# Exploring a minibinder's interface with acyl carrier protein

The target, acyl carrier protein from Rhizobium: MSMDIFYKLREILVEKAGKERSEIQFDTKLEELGIDSFDFIEFVFFVEDAFGIQLDINYNDVGGRLQTMGDVAKAVEGYVNAKASSQSVADQLPCAKSA

The starting design, a 91-residue minibinder: SRSIKEVLKEIRDVLLEGGFSEENLREAKGYAKVIVKLAKEGPLSKEVKSLAMQLIQMIPQMVREKGNVSEADKQRFRDLLLELLRIVENN

Computed backbone of the complex, before any changes:
């Protein structure tokens, strides 16, 4: 899951921010990417659209709890898993009373 | 192309006049994406960029609240938006 998410994140950076794919690895530090705060929030918006999620991640997390591309992938995985759990519950009709 | 003033007015109409519903917050997020592009491309002052960043970073927080935006958050957003509009209309 996290590696699949990482690959999608890398492609977003290549396509939207013009980064070289070979320079973006799972352990690449976000600070090494040379992106400013507006670049970062734009990236977050693209990620939200690509995964259909709502992120609460901002530039203040960079260099702190989000140090590497892998950290971003793991955070995104958390939101994807939370959405899947909510959708799974919503998709199951609550028919326990009638069984 | 749209100016930042025009986009800010759209956000005002959607949220301040239309309310902080989840649907309206999603629409306002679309306008926030336009502001990000304008801030990256345009000759916006440091003051405008700083206020714009504060404003647009509130939107993910409010969407996460799923229409249960606190009155304090609504007031802070309103204050930021109106101050930013005042600056861009007068400059």
């Amino acid at each position: 899951m996290s590696m699949d998410i990482f690959y999608k994140l890398r492609e977003i950076l290549v396509e939207k921010a013009g980064k070289e794919r070979s320079e973006i690895q799972f352990d690449t530090k976000l600070e090494e990417l040379g992106i400013d705060s507006f670049d970062f929030i734009e990236f977050v918006f693209f990620v939200e659209d690509a995964f259909g999620i709502q992120l609460d991640i901002n530039y203040n997390d960079v260099g702190g709890r989000l140090q590497t591309m892998g950290d971003v992938a793991k955070a995104v995985e958390g939101y994807v898993n939370a959405k899947a759990s909510s959708q799974s519950v919503a998709d199951q009709l609550p028919c326990a009373k009638s069984a | 192309s749209r100016s930042i003033k025009e986009v800010l007015k759209e956000i005002r109409d959607v949220l301040l006049e239309g309310g902080f519903s989840e649907e309206n917050l999603r629409e306002a997020k679309g306008y926030a994406k336009v502001i990000v592009k304008l801030a990256k491309e345009g000759p916006l002052s440091k003051e405008v960029k700083s206020l714009a960043m504060q404003l647009i970073q509130m939107i993910p927080q409010m969407v996460r609240e799923k229409g249960n935006v606190s009155e304090a958050d609504k007031q802070r957003f309103r204050d930021l938006l109106l101050e930013l509009l005042r600056i861009v209309e007068n400059n």

The site on the target is a helical hydrophobic patch of Phe38, Ile41 and Phe45, edged by the acidic Asp39, Glu42, Glu48 and Asp49. Beside it runs a loop from Gln54 to Asn58. The binder faces this surface with its second and third helices, and the starting design is our first lead.

Every structure and binding effect here is a computational prediction, not a measurement.

## Lys29 to His

The binder's Lys29, in helix 2, lies against the target's Phe45, forms a salt bridge with Glu48 and hydrogen-bonds to Gln54. The model says histidine here weakens the interface, so the lead stays.

The mutant has no reliable docked position. A shorter, mostly neutral side chain may be a poor replacement for the salt bridge.

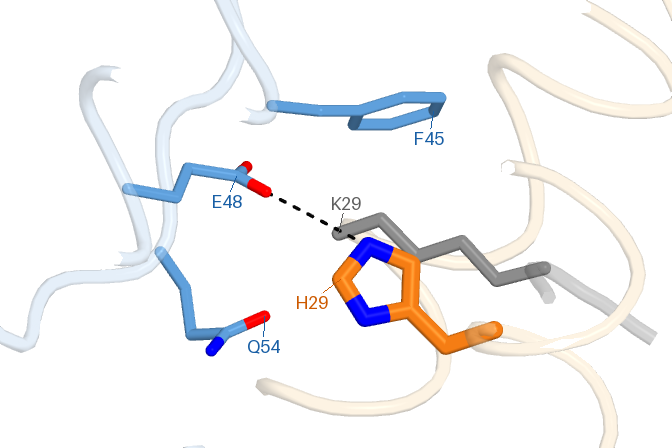
Lys29 to His near Phe45, Glu48 and Gln54, with the old side chain gray, the new one orange and target residues blue. The close-ups each come from a single predicted structure, whose polar contacts are dashed; the description keeps to bonds found in a majority of the models.

## Lys29 to His, Pro60 to Met, Val63 to Ala

This mutant combines the Lys29 substitution with two in helix 3, where Pro60 grazes the target's Leu55 and Val63 rests on Gln54. The trio makes for a better predicted binder and becomes the current lead.

His29 hydrogen-bonds to the target's Glu48, while Ala63 only brushes Gln54. His29, Met60 and the binder's Ile56 all meet the target's Phe45. Since histidine alone fares worse, the gain probably depends on the helix 3 changes, perhaps through methionine's long hydrophobic reach.

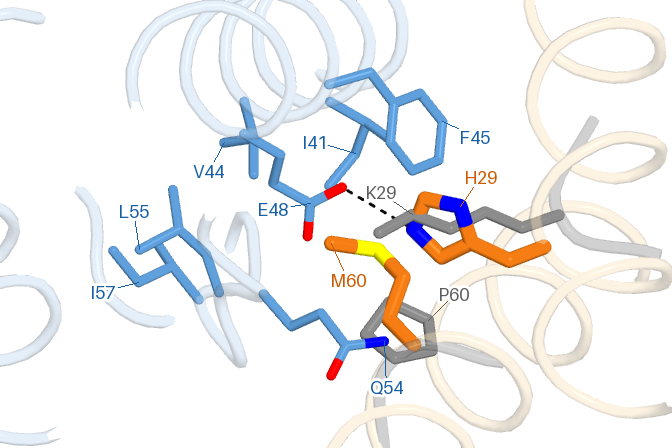
Lys29 to His and Pro60 to Met, with target residues including Phe45, Glu48 and Leu55.

## Lys33 to Glu, Lys49 to Leu, Arg64 to Lys

In helix 2, Lys33 touches the target's Phe45 and pairs with Asp49. In helix 3, Lys49 lies on the target's Phe38, and Arg64 on Gln54, Asp56 and Tyr79. With these substitutions, the complex is predicted to form far less readily.

No convincing arrangement emerges. Glu33 could be repelled by the target's acidic rim, though any of the three may contribute.

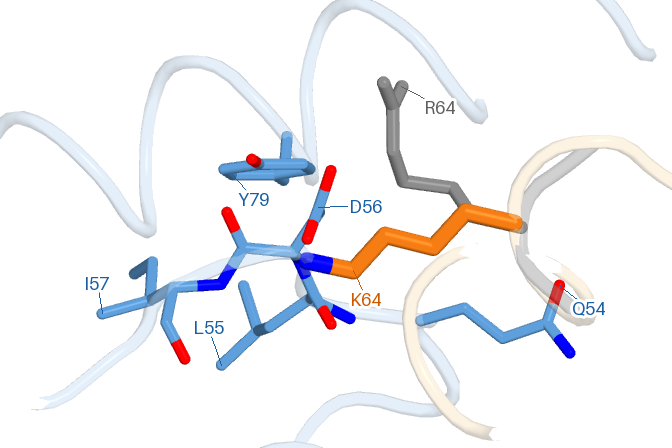
Arg64 to Lys, laid onto the earlier design's pose, near the target's Gln54, Asp56 and Tyr79.

## Lys33 to Met, Met53 to Asn

Lys33 bridges to the target's Asp49, while Met53, in helix 3, covers Ser37, Phe38 and Ile41. Computed against the current lead, this pair is strongly negative for binding.

Met33 touches the target's Glu42 and Phe45 but cannot form a salt bridge, and Asn53 keeps only Phe38. The binder's His29 also loses its hydrogen bond. A short polar amide is probably a poor cover for this greasy patch.

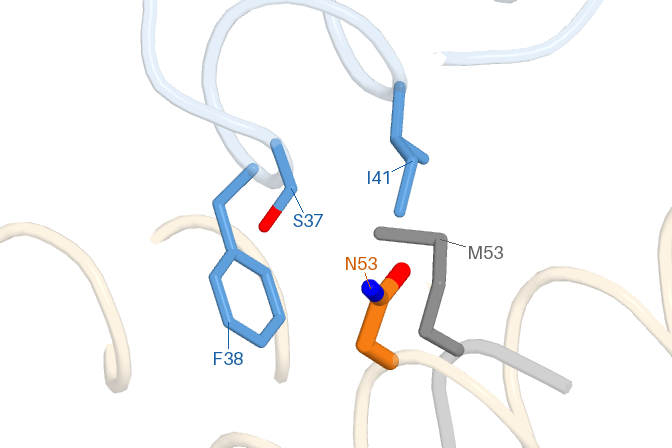
Met53 to Asn beside the target's Ser37, Phe38 and Ile41.

## Val36 to Ala, Lys49 to Leu, Ile56 to Leu

Val36, in helix 2, sits against the target's Phe38, Glu42 and Phe45. From helix 3, Lys49 meets Phe38 and Ile56 meets Phe45. The model says these substitutions greatly weaken the interface.

The mutant's placement is uncertain. Trimming Val36 may leave a gap between the aromatic rings, but Leu49, shared with an earlier setback, is also a suspect.

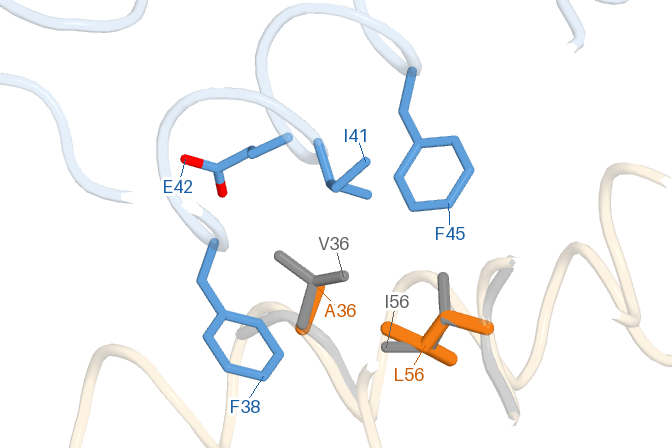
Val36 to Ala and Ile56 to Leu, laid onto the earlier design's pose, with the target's Phe38, Ile41, Glu42 and Phe45.

## Ala72 to Glu

Ala72 sits in the binder's helix 4, with no lasting target contact. Glutamate here makes for an essentially unchanged binder in the prediction, and the lead stays.

Glu72 makes no steady contact either, so its charge is probably too remote to matter.

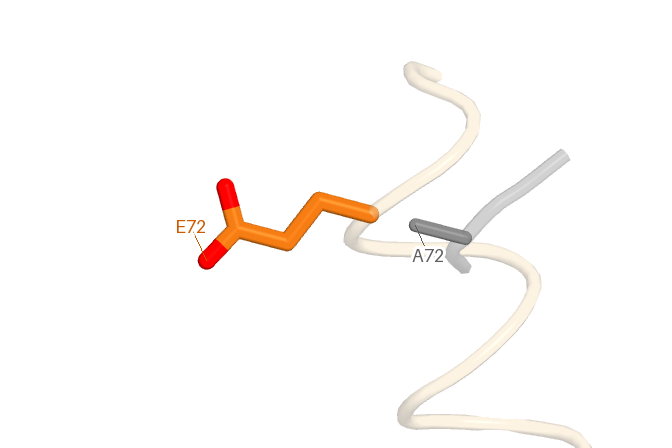
Ala72 to Glu, with no target residue close enough to be drawn.

## Gln61 to Tyr, Arg64 to Asn

Both positions face the target's loop from helix 3. Gln61 skims Asp56, and Arg64 touches Gln54, Asp56 and Tyr79. After these substitutions, the complex is expected to form more readily, making this mutant the current lead.

Tyr61 and Asn64 both settle against the target's Asp56, and the binder's Met60 now reaches Ile41, although its Ile56 leaves Phe45. A broad ring and a smaller neighbor may fit the loop better, but their contributions cannot be separated.

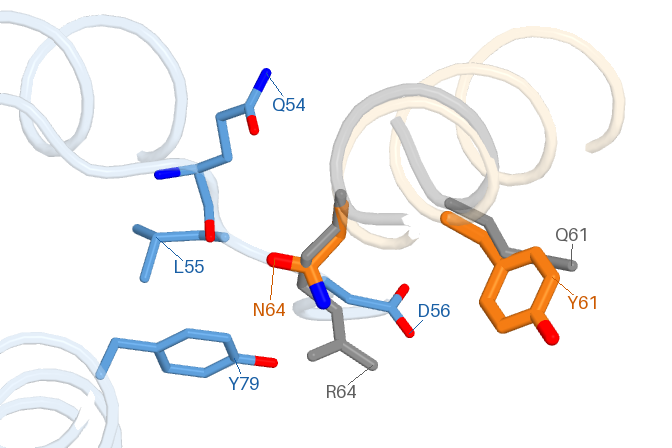
Arg64 to Asn and Gln61 to Tyr, with the target's Gln54, Leu55, Asp56 and Tyr79.

## Asn64 to Ala

The binder's Asn64 rests on the target's Asp56. Compared with the current lead, alanine is computed to be positive for binding, and this mutant takes over.

Ala64 nestles against the target's Gln54 instead. A methyl group may fit there without the cost of burying a polar amide, and alanine also favors helices more than asparagine does.

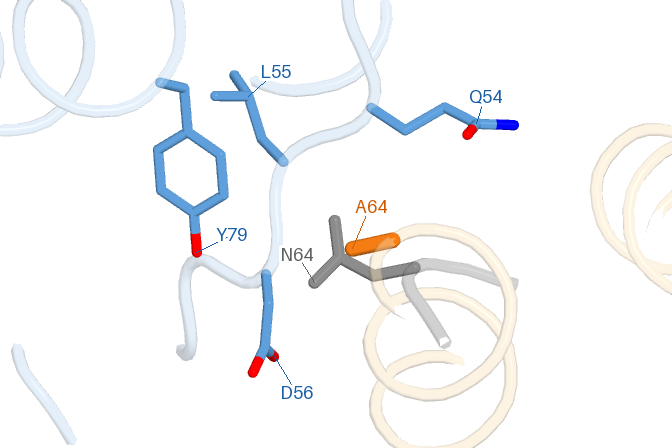
Asn64 to Ala near the target's Gln54 and Asp56.

## Met53 to Leu, Ala64 to Gly

Met53 spans the target's Ser37, Phe38 and Ile41, and Ala64 touches Gln54. The model says this pair sharply weakens the interface.

Leu53 no longer reaches the target's Ile41, and Gly64 hardly meets Gln54. Lost packing at either end could be responsible, as could glycine's tendency to loosen a helix.

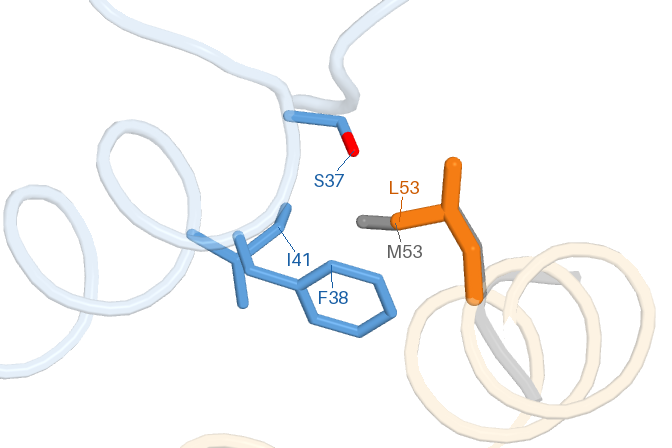
Met53 to Leu beside the target's Ser37, Phe38 and Ile41.

## Lys33 to Arg, Val36 to Ile

Lys33 contacts the target's Phe45 and Asp49, and Val36 contacts Phe38, Glu42 and Phe45. Together, these substitutions make for a worse predicted binder.

Arg33 preserves both lysine contacts, including the salt bridge, while Ile36 trades the target's Phe38 for Ile41. Extra bulk at either position may disturb a snug fit.

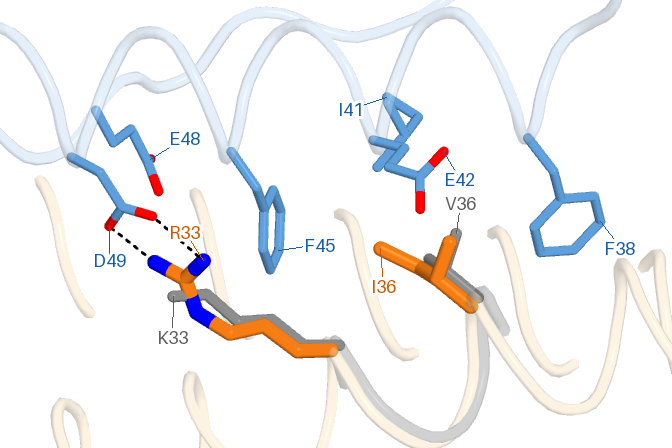
Val36 to Ile and Lys33 to Arg, with target residues including Phe38, Ile41, Phe45 and Asp49.

## Gly18 to Ser, Val36 to Ile, Tyr61 to Gln

Gly18, in helix 1, has no persistent target contact. Val36 sits between the target's Phe38 and Phe45, and Tyr61 lies on Asp56. With all three replaced, the complex is predicted to form much less readily.

Ser18 stays off the interface, Ile36 adds the target's Ile41 to valine's contacts, and Gln61 still touches Asp56. The contacts do not explain the drop.

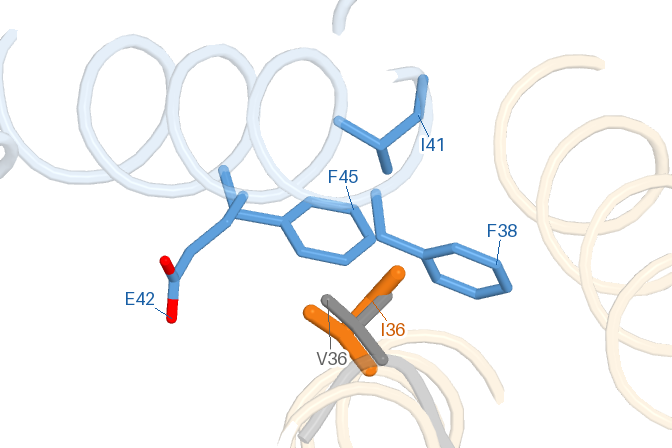
Val36 to Ile among the target's Phe38, Ile41, Glu42 and Phe45.

## Lys33 to Tyr, Tyr61 to Phe

Lys33 leans on the target's Phe45 and pairs with Asp49, while Tyr61 covers Asp56. The computed outcome is roughly flat for binding, so the current lead stays.

Tyr33 keeps the target's Phe45 without the salt bridge, and Phe61 keeps Asp56. The binder's Ile56 regains Phe45, but its Val36 loses Phe38 and its Gln57 loses a hydrogen bond to Asn58. Gains and losses may cancel, and neither the charge at 33 nor the hydroxyl at 61 looks indispensable.

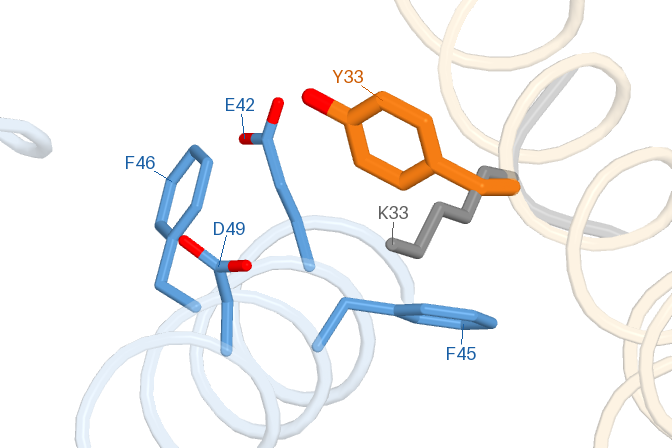
Lys33 to Tyr near the target's Glu42, Phe45, Phe46 and Asp49.

## Ala32 to Lys

Ala32, in helix 2, only just reaches the target's Phe45. The model says lysine here severely weakens the interface.

The mutant finds no dependable docking position. Despite the acids nearby, there is probably too little room for a long, charged side chain beside that ring.

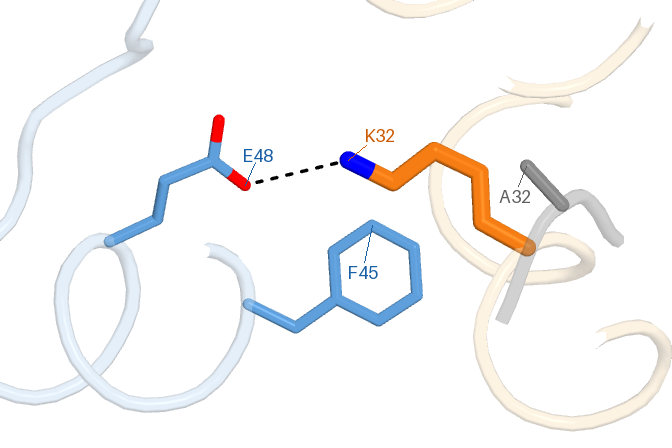
Ala32 to Lys near the target's Phe45 and Glu48.

## Arg26 to Tyr

Arg26, in helix 2, has no regular partner on the target. Tyrosine makes for about the same predicted binder, and the substitution is not kept.

Tyr26 touches the target's last residue, Ala99. Chain ends are often mobile, so this contact may be worth little.

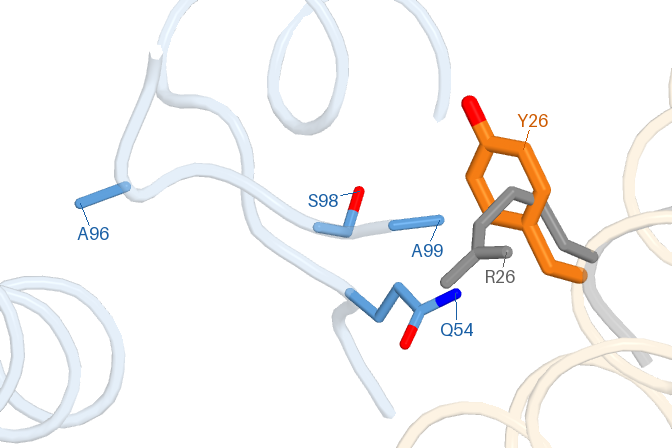
Arg26 to Tyr with the target's Gln54, Ala96, Ser98 and Ala99.

## Lys33 to Trp, Tyr61 to His, Ala64 to Arg

Lys33 meets the target's Phe45 and Asp49, Tyr61 meets Asp56, and Ala64 meets Gln54. If the binder takes these substitutions, the complex is expected to form less readily.

Trp33 spreads over the target's Glu42, Phe45 and Phe46, His61 hydrogen-bonds to Asp56, and Arg64 reaches Gln54 and Tyr79. The new contacts apparently fail to offset the costs, which may include the lost salt bridge and the return of bulk at 64.

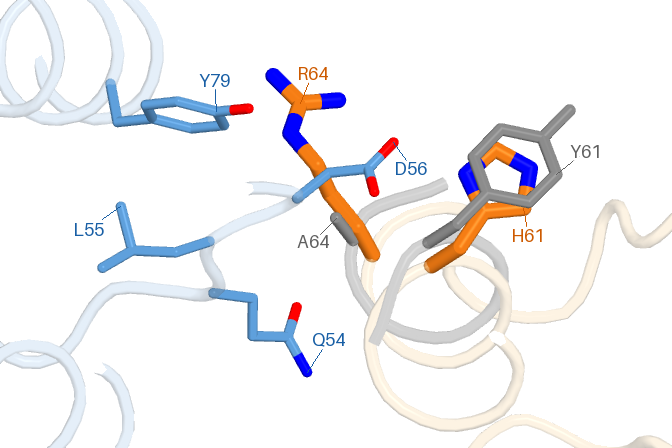
Ala64 to Arg and Tyr61 to His near the target's Gln54, Asp56 and Tyr79.

## Gln57 to Pro, Met60 to Lys, Tyr61 to Ala

In helix 3, Gln57 touches the target's Ile41 and hydrogen-bonds to Asn58 and the backbone of Tyr59. Met60 covers the target's Ile41, Val44 and Phe45, and Tyr61 covers Asp56. Computed against the current lead, this mutant is heavily negative for binding.

Pro57 and Ala61 lose steady contact. Lys60 keeps the target's Phe45 and gains a salt bridge with Glu48, but gives up Ile41 and Val44. One ion pair probably cannot repay those losses, and proline may also distort the helix.

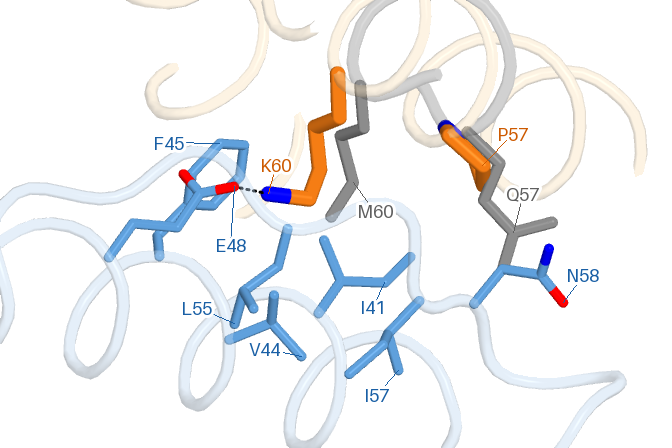
Met60 to Lys and Gln57 to Pro, with target residues including Ile41, Val44, Phe45, Glu48 and Asn58.

## The best design

The best design overall is the Asn64 to Ala mutant: SRSIKEVLKEIRDVLLEGGFSEENLREAHGYAKVIVKLAKEGPLSKEVKSLAMQLIQMIMYMAAEKGNVSEADKQRFRDLLLELLRIVENN

It differs from the start at His29, Met60, Tyr61, Ala63 and Ala64. It is predicted to bind far better, with a confidently modelled interface.

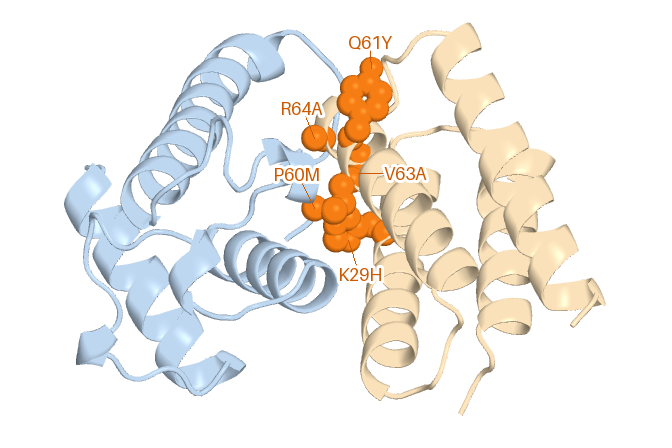
The final complex, with the target pale blue, the binder pale orange and side chains that differ from the start as orange spheres.

## What this target wants

The predictions favor hydrophobic cover for the target's Phe38, Ile41 and Phe45, supplied by a compact Val36 and flexible Met53 and Met60 on the binder. Around that core, the binder's Lys40 pairs with the target's Asp39 and Glu42, Lys33 with Asp49, and His29 hydrogen-bonds to Glu48, while Lys49 lies along Phe38. Facing the loop, the favored binder has a hydrogen-bonding Gln57, a tyrosine or possibly phenylalanine at 61, and a small alanine at 64.

The clearest things to avoid are lysine at 32 and His29 without the accompanying helix 3 changes. Less certainly, since these changes come only in combinations, the predictions disfavor an acid at 33, resizing Val36, leucine at 49, replacing either methionine, and proline at 57 or glycine at 64.